Arginines are awkward neighbours for a binder, because each combines a long, flexible, greasy stem with a positively charged tip. The site studied here, on a bacterial (S)-ureidoglycine aminohydrolase cupin domain-containing protein, mixes arginines with hydrophobic side chains and exposed backbone across its strands and loops. The binder is a 120-residue nanobody, numbered sequentially along its chain. All structures and binding outcomes described here come from computation, not measurement.

Target sequence: MNISSIIPIGREGRTAFVPPLDSYQILSDSWIEQEFHSLRTRSSQVTVGYWTGEPGRVRIEPWPYTEVCVIKAGRVAVVDSDGRQREFGPGDSFIVPKGFVGEWVTLEPAAKVFIAVE

Starting nanobody: EVQLVESGGGLVQPGGSLRLSCAASGFTSSNYAMAWFRQAPGKEREFVAESISEKRTGYGASVVGRFTMSRDDSKNTVYLQMNSLRAEDTAVYYCAANEGAEVNYEYDYWGQGTLVTVSS

A model of the two together, with the target as the first chain:
Amino acid sequence: MNISSIIPIGREGRTAFVPPLDSYQILSDSWIEQEFHSLRTRSSQVTVGYWTGEPGRVRIEPWPYTEVCVIKAGRVAVVDSDGRQREFGPGDSFIVPKGFVGEWVTLEPAAKVFIAVE
Amino acid sequence: EVQLVESGGGLVQPGGSLRLSCAASGFTSSNYAMAWFRQAPGKEREFVAESISEKRTGYGASVVGRFTMSRDDSKNTVYLQMNSLRAEDTAVYYCAANEGAEVNYEYDYWGQGTLVTVSS
């Protein structure tokens, strides 16, 4: 195994993967997102990628995997079932645990590195 | 020997629907990803849809909301339901599969393709 085995994380040269719109309950007028996968394990137990999104809001019940998020651009928020929220911007990193019930809010055009662990 | 055989292509009017099938055989493992790609004359091959797990399906931006991929594991067959077809959907559609780890949608096995023509 050599340097050619090192895999950059990003959108350059990668196919956009768009989740189906019925994956979430859409609370905003629209929902626009794209994923760019750098690595997927044999059984798709771990996905590492880059995400971009436009402003919008969705409810997820529940998060289907533990997700590590590293915000690269823009601002996002996560809202729990009690309506409490936390906001994250560029340079922030956080984990949404599998089973979390709440909302994802893209507050402005945003991008993140993510790791989804199923 | 792994083989992928597409079927269901044909001529359809704009706004119409068509369902493609891809029958798979010869895999040594049940742990494989299946995908659809298409290639129009003079264009590069374009990602259409992929099923990477039971709950992980995604689409190319140009088809999301119009196309639906499904899988029947009892028949080792995947389907592509294409609705609201447009002239730009005219292409040869390919089924692809991978049993190994994936980096940037590289696939080990490819079918021979089925032609879809949407007349304007």

Initially, the nanobody's Glu50 and Glu102 form salt bridges with target Arg40, while its Arg56 pairs with target Glu118. Binder Phe47, Ile52 and Tyr105 gather around target Phe17. Each variant is made from, and compared with, the best design so far, called the template.

Problem: What do the charge-preserving CDR2 substitutions E50D and R56K do?

Solution: Predicted binding is much weaker, and the template stays. Glu50 bridges to target Arg40, while Arg56 engages target Thr47, Tyr65 and Glu118. The variant cannot be placed reliably, so its contacts are unknown. Aspartate's shorter reach may matter, but the two substitutions cannot be separated.

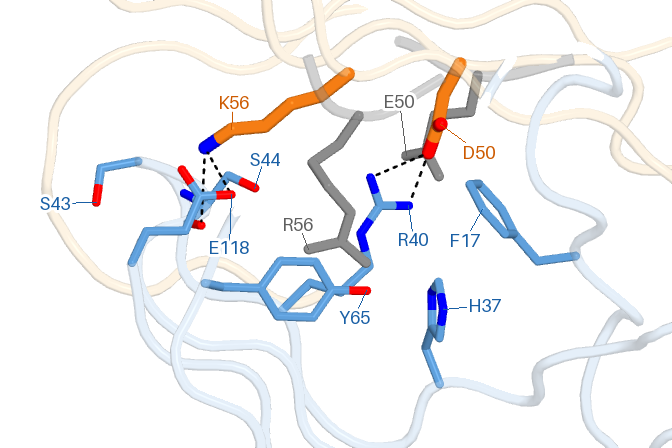
R56K and E50D near target Arg40, Tyr65 and Glu118, with old side chains gray, new ones orange and target residues blue. Dashes in these pictures mark polar contacts in a single prediction; the text goes by what most predictions agree on, which may be fewer bonds.

Problem: How does E50Y fare alongside Y105F in CDR3?

Solution: The calculation disfavors the pair, which is dropped. Tyrosine cannot reproduce Glu50's salt bridge to target Arg40. Phenylalanine removes the hydroxyl from a ring that rests against target Thr15, Phe17 and Arg40. Again the model offers no trustworthy arrangement, so the cause is uncertain.

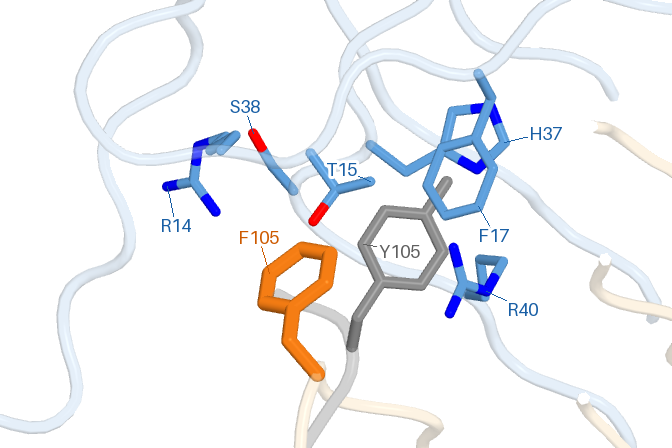
Y105F beside target Thr15, Phe17 and Arg40.

Problem: What follows from T57K in CDR2 with N104P in CDR3?

Solution: The pair is predicted to strengthen binding and becomes the template. Asn104 hydrogen-bonds to the target's Gly13 backbone and touches Arg14, whereas Pro104 lies along the strand from His37 to Arg40. Lys57, like threonine, only grazes the target. Binder Val64 gains target Leu21, although Arg40 loses its Glu102 salt bridge and Tyr105 packing. Proline's compact, rigid ring plausibly suits the strand, but its contribution is not isolated.

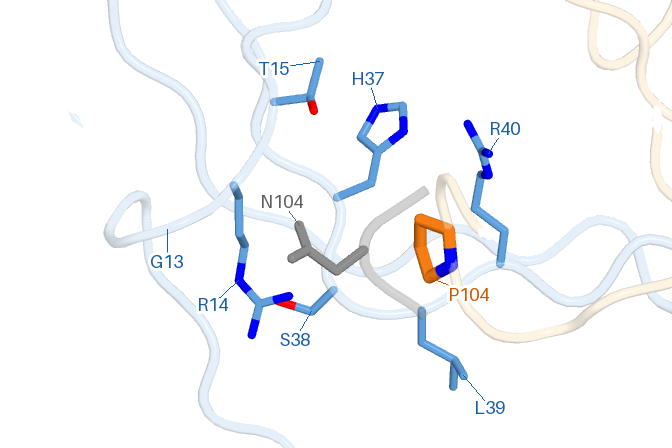
N104P with target Gly13, Arg14 and His37 through Arg40.

Problem: What is the effect of Y32T in CDR1 together with A101P and Y105T in CDR3?

Solution: Predicted binding is weaker, so none is kept. Position 32 has no lasting contact either way, and Pro101 brushes target Arg42 where alanine brushes Arg40. Thr105 gives up tyrosine's packing on target Thr15, and Pro104 loses target Leu39. These losses may outweigh a new hydrogen bond from binder Asn98 to Arg42.

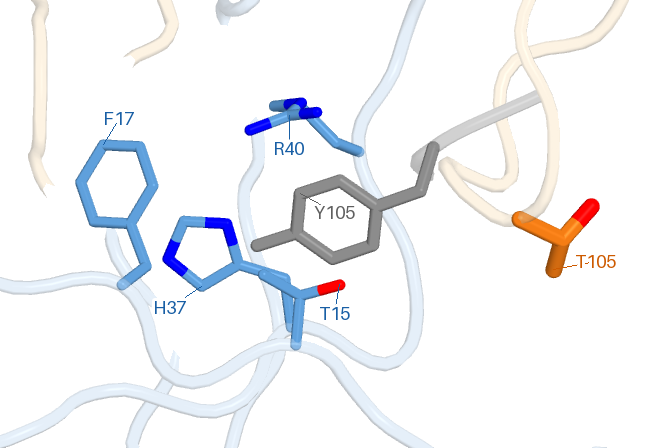
Y105T near target Thr15, Phe17 and Arg40.

Problem: How does the interface respond to Y59D in CDR2?

Solution: This substitution is predicted to impair binding severely and is discarded. Both residues form a backbone hydrogen bond with target Val18, but only tyrosine packs against target Pro20. Aromatic rings sit well on proline, so replacing one with a small charged group probably sacrifices a valuable nonpolar contact.

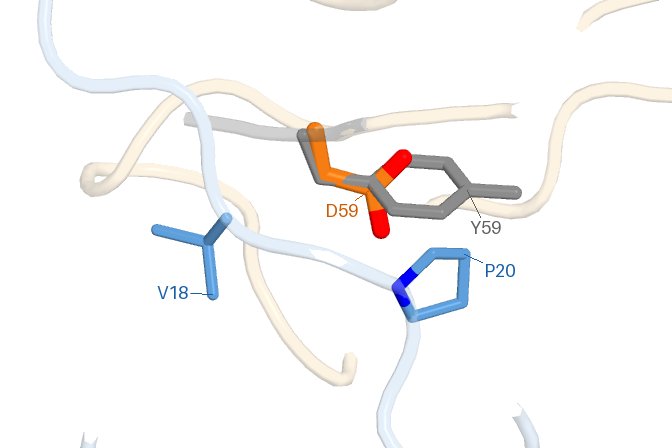
Y59D beside target Val18 and Pro20.

Problem: What happens when CDR3 receives E102Y and Y105F?

Solution: The variant is disfavored by the calculation and set aside. Glu102 has a backbone hydrogen bond with target Arg40, while Tyr102 merely skims Leu39 and Arg40. Phe105 retains the Thr15 contact, and binder Val64 loses target Leu21. The contacts point toward position 102, without clearing Y105F.

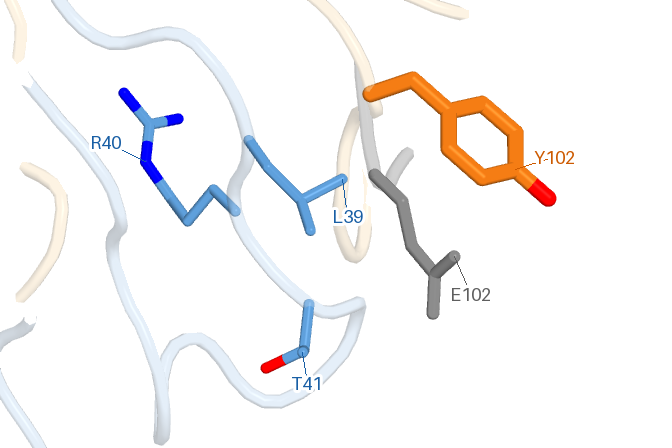
E102Y near target Leu39, Arg40 and Thr41.

Problem: And what of E102T alone?

Solution: It is predicted to weaken binding, leaving the template unchanged. As with tyrosine, the backbone bond to target Arg40 disappears, along with Val64's contact with Leu21. Glutamate may help position this loop near the positive target surface, so a side chain could matter even when the visible bond uses backbone atoms.

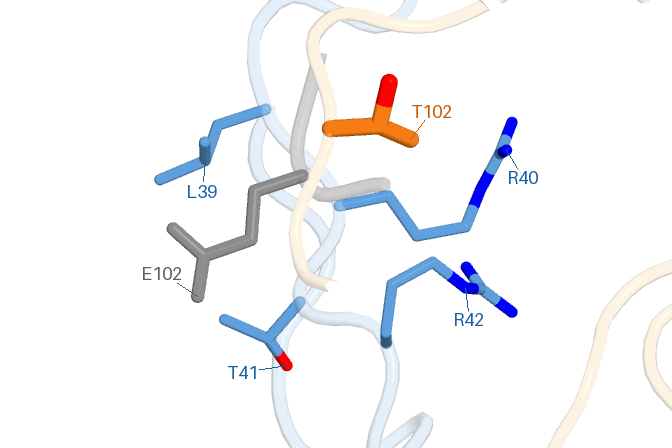
E102T near target Leu39 through Arg42.

Problem: What does Y105D do at the CDR3 contact with target Thr15?

Solution: The calculation favors it, and it joins the template. Tyrosine only packs against Thr15. Aspartate keeps that contact and adds hydrogen bonds to the threonine's side chain and backbone, while binder Glu102 gains packing on target Arg40. A short carboxylate seems well matched to the hydrogen-bond donors of this loop.

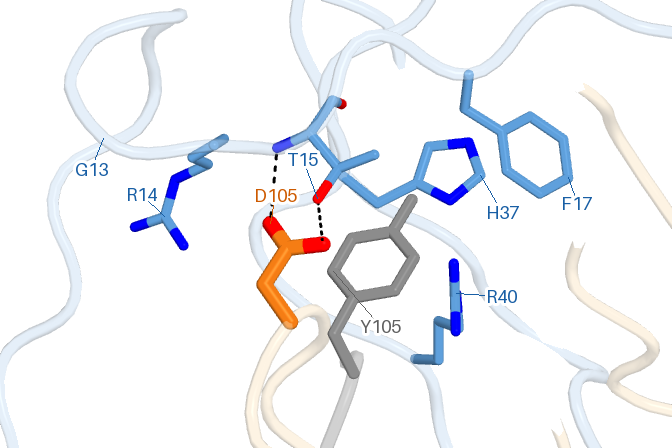
Y105D with target Arg14, Thr15 and Phe17.

Problem: How do S53N in CDR2 and V103D in CDR3 perform together?

Solution: Predicted binding is stronger, and both are carried forward. Neither original residue holds a steady contact in the template. Asn53 lightly touches target Ser43, Ser44 and Glu118, while Asp103 forms a salt bridge with target Arg14, as Asp105 now does too. Binder Asn31 loses target Arg42, and Glu102 trades its Arg40 contacts, backbone bond included, for Leu39. Charge pairing at Arg14 is the likeliest benefit, though Asn53 may contribute.

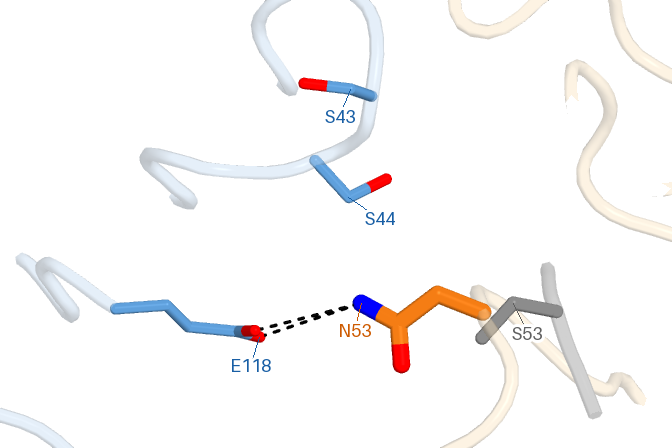
S53N near target Ser43, Ser44 and Glu118.

Problem: What results from P104T in CDR3?

Solution: Weaker binding is predicted, so proline stays. Threonine adds a hydrogen bond to the target's His37 backbone and still touches His37 and Arg40, but loses Ser38 and Leu39. Neighbouring Asp105 also loses a hydrogen bond to target Thr15. Proline probably both covers the strand and holds the loop in shape.

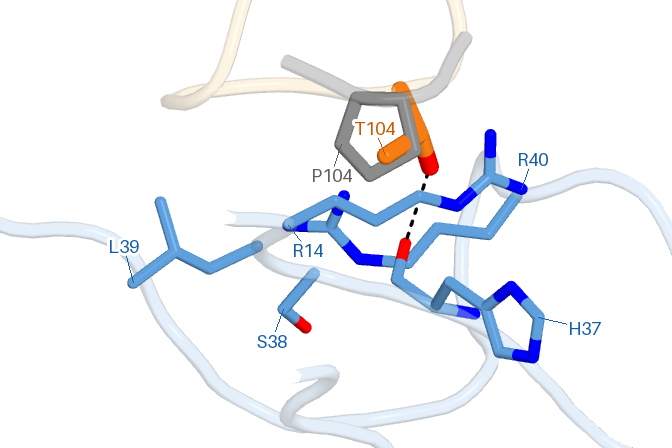
P104T against target His37 through Arg40, with Arg14.

Problem: How does reverting position 53 with N53S combine with P104H?

Solution: The calculation strongly disfavors this variant, and it is rejected. Ser53 gives up asparagine's light contacts. His104, like threonine, touches target His37 and Arg40 but misses Ser38 and Leu39, and Asp105 loses its salt bridge to Arg14. This fits a shaping role for proline, although the reversion may share the cost.

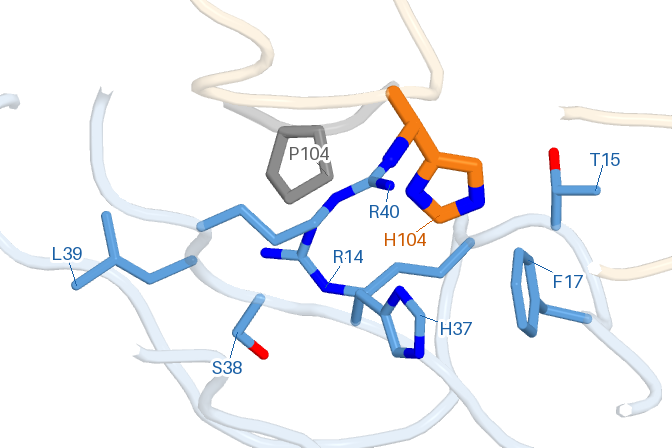
P104H among target Arg14, His37, Ser38, Leu39 and Arg40.

Problem: What does the charge reversal R56E do in CDR2?

Solution: Predicted binding is essentially unchanged, and the template keeps arginine. Glu56 loses the hydrogen bond to target Thr47 and the salt bridge to Glu118, placing two negative charges close together. Binder Glu102 regains its backbone bond with Arg40, which might compensate, but the contacts do not really explain the tolerance.

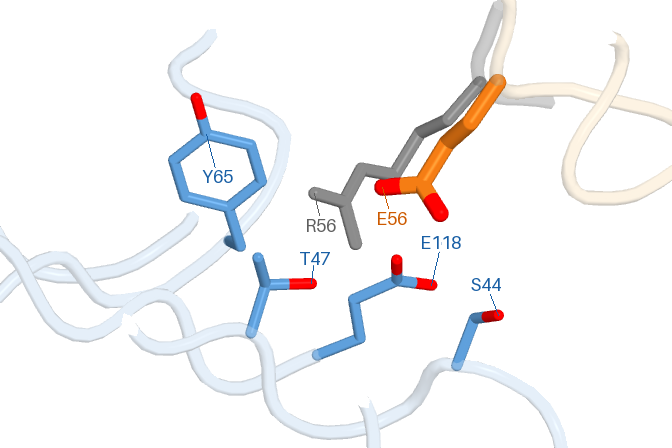
R56E near target Thr47, Tyr65 and Glu118.

Problem: What comes of A33S, K57M and G100Y, one in each CDR?

Solution: The trio is predicted to improve binding and forms the new template. Ser33 hydrogen-bonds to target Arg40, which alanine only grazes. Tyr100 lies across target Thr41, Arg42 and Ser43, where glycine offers almost nothing. Binder Ile52 gains a backbone bond to Ser44, and Asn53 bonds to the Ser43 backbone. Met57 loosens lysine's contact with Pro20, and Glu102 loses Leu39. Fuller coverage of the loop after Arg40 probably helps, but credit belongs to the group.

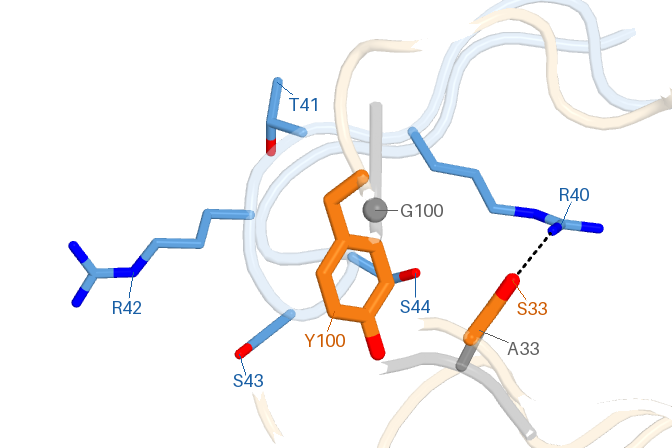
G100Y and A33S along target Arg40 through Ser44.

Problem: How does CDR2 respond to I52T and Y59W?

Solution: Predicted binding is far weaker, and neither is retained. Ile52 packs against target Phe17, Arg40 and Ser44, whereas the smaller, more polar threonine scarcely reaches Arg40. Trp59 preserves tyrosine's contacts with Val18 and Pro20. Binder Ser33 and Asn53 lose hydrogen bonds to Arg40 and Glu118, respectively, and gains elsewhere, including an Arg56 salt bridge to target Glu35, do not compensate. Lost packing at 52 is a plausible cause, though tryptophan may also contribute.

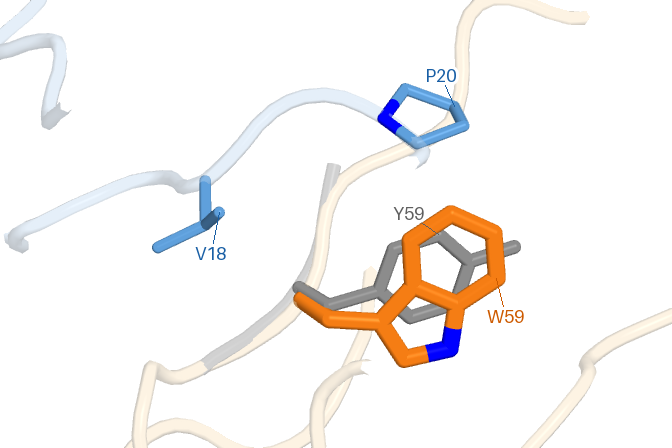
Y59W beside target Val18 and Pro20.

Problem: What is the result of S33Q, I52F and A101H, which enlarge a side chain in each CDR?

Solution: They are predicted to weaken binding greatly and are not adopted. Gln33 still bonds to target Arg40, and Phe52 reaches His37, but His101 loses the backbone bond that Ala101 makes with Arg40, which Glu102 takes over. Binder Phe47 loses target Phe17, and Asn53 shifts from Ser43 to Ser44. The added bulk may displace well-fitted neighbours.

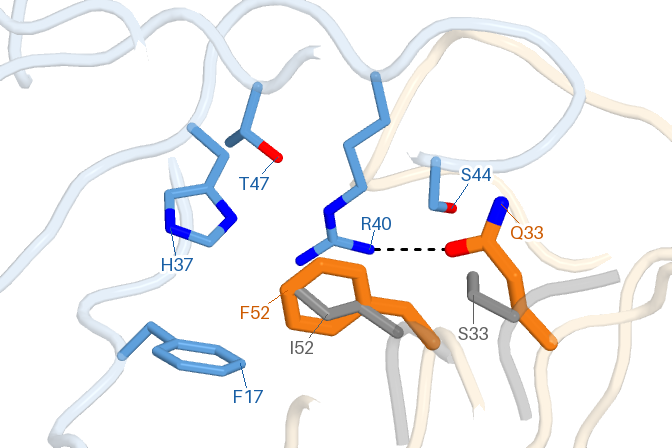
I52F and S33Q near target Phe17, His37, Arg40 and Ser44.

Problem: What happens with S33A in CDR1 plus A101V and D103V in CDR3?

Solution: This combination is heavily disfavored by the calculation, so the template stands. Ala33 cannot supply serine's hydrogen bond to target Arg40, and Val101 loses the backbone bond to that residue. Val103 abandons the salt bridge with target Arg14, and Asp105 loses its own as well. Polar contacts at both arginines vanish together, so their separate costs are unknown.

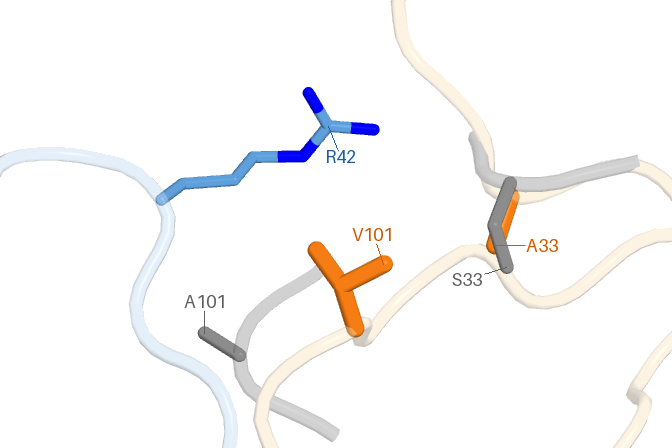
A101V and S33A near target Arg42, with the old binder laid onto the new pose.

Problem: What do Y59W in CDR2 and D105N in CDR3 do together?

Solution: Much weaker binding is predicted, and the template is retained. Trp59 again keeps its contacts with target Val18 and Pro20. Asn105 preserves the hydrogen bonds to Thr15 but, being neutral, loses the Arg14 salt bridge. Binder Ser33 loses its bond to Arg40, and Ile52 leaves Ser44. The missing charge may matter, yet both variants containing Trp59 fare poorly, so tryptophan remains suspect.

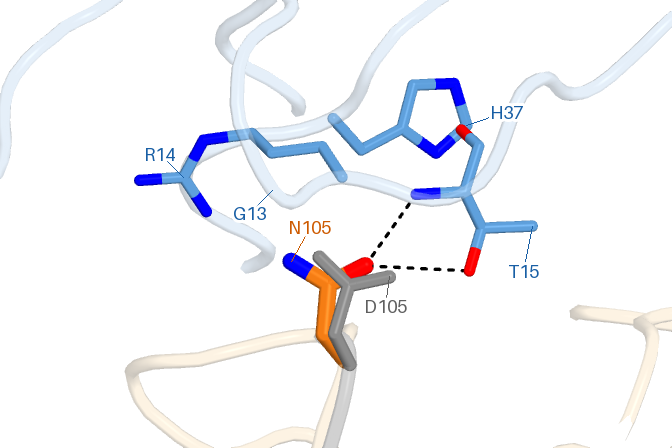
D105N with target Gly13, Arg14 and Thr15.

The best design overall carries A33S, S53N, T57M, G100Y, V103D, N104P and Y105D. Its predicted binding is far stronger than that of the starting nanobody, and its interface is modelled with confidence.

Final nanobody: EVQLVESGGGLVQPGGSLRLSCAASGFTSSNYSMAWFRQAPGKEREFVAESINEKRMGYGASVVGRFTMSRDDSKNTVYLQMNSLRAEDTAVYYCAANEYAEDPDEYDYWGQGTLVTVSS

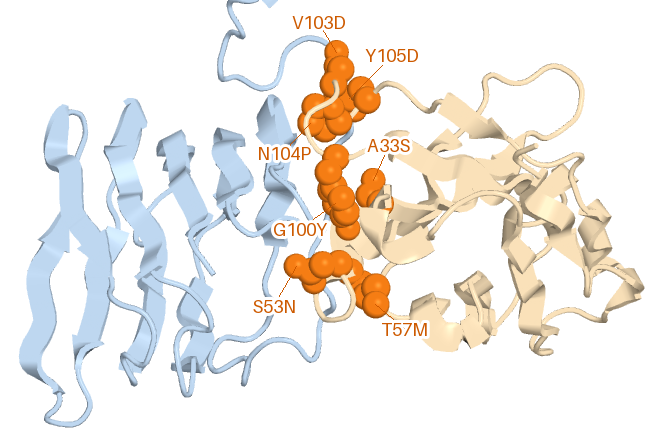
The final complex, with the target pale blue, the binder pale orange and side chains that differ from the start as orange spheres.

On this target, the predictions favor acidic partners for two arginines. Target Arg14 pairs with binder Asp103 and Asp105, the latter also hydrogen-bonding to Thr15. Target Arg40 is held by Glu50, a small hydroxyl at 33 and the backbone of Ala101. Glutamate is also preferred at 102 where tested, despite having no steady contact in the final model.

Around these charges, the calculations favor closely fitted packing: Pro104 along the His37 to Arg40 strand, Ile52 and Phe47 against Phe17, Tyr59 on Pro20, and Tyr100 over Thr41 to Ser43. Asn53 supplies polar contacts to Ser43 and Glu118, while the charge at 56 appears less important than its salt bridge suggests.

The clearest things to avoid are aspartate at 59 and threonine at 102 or 104. On the less direct evidence of combined substitutions, the predictions also discourage altering Glu50, resizing Ile52, enlarging Ala101 or Tyr59, and neutralizing the aspartates that face Arg14.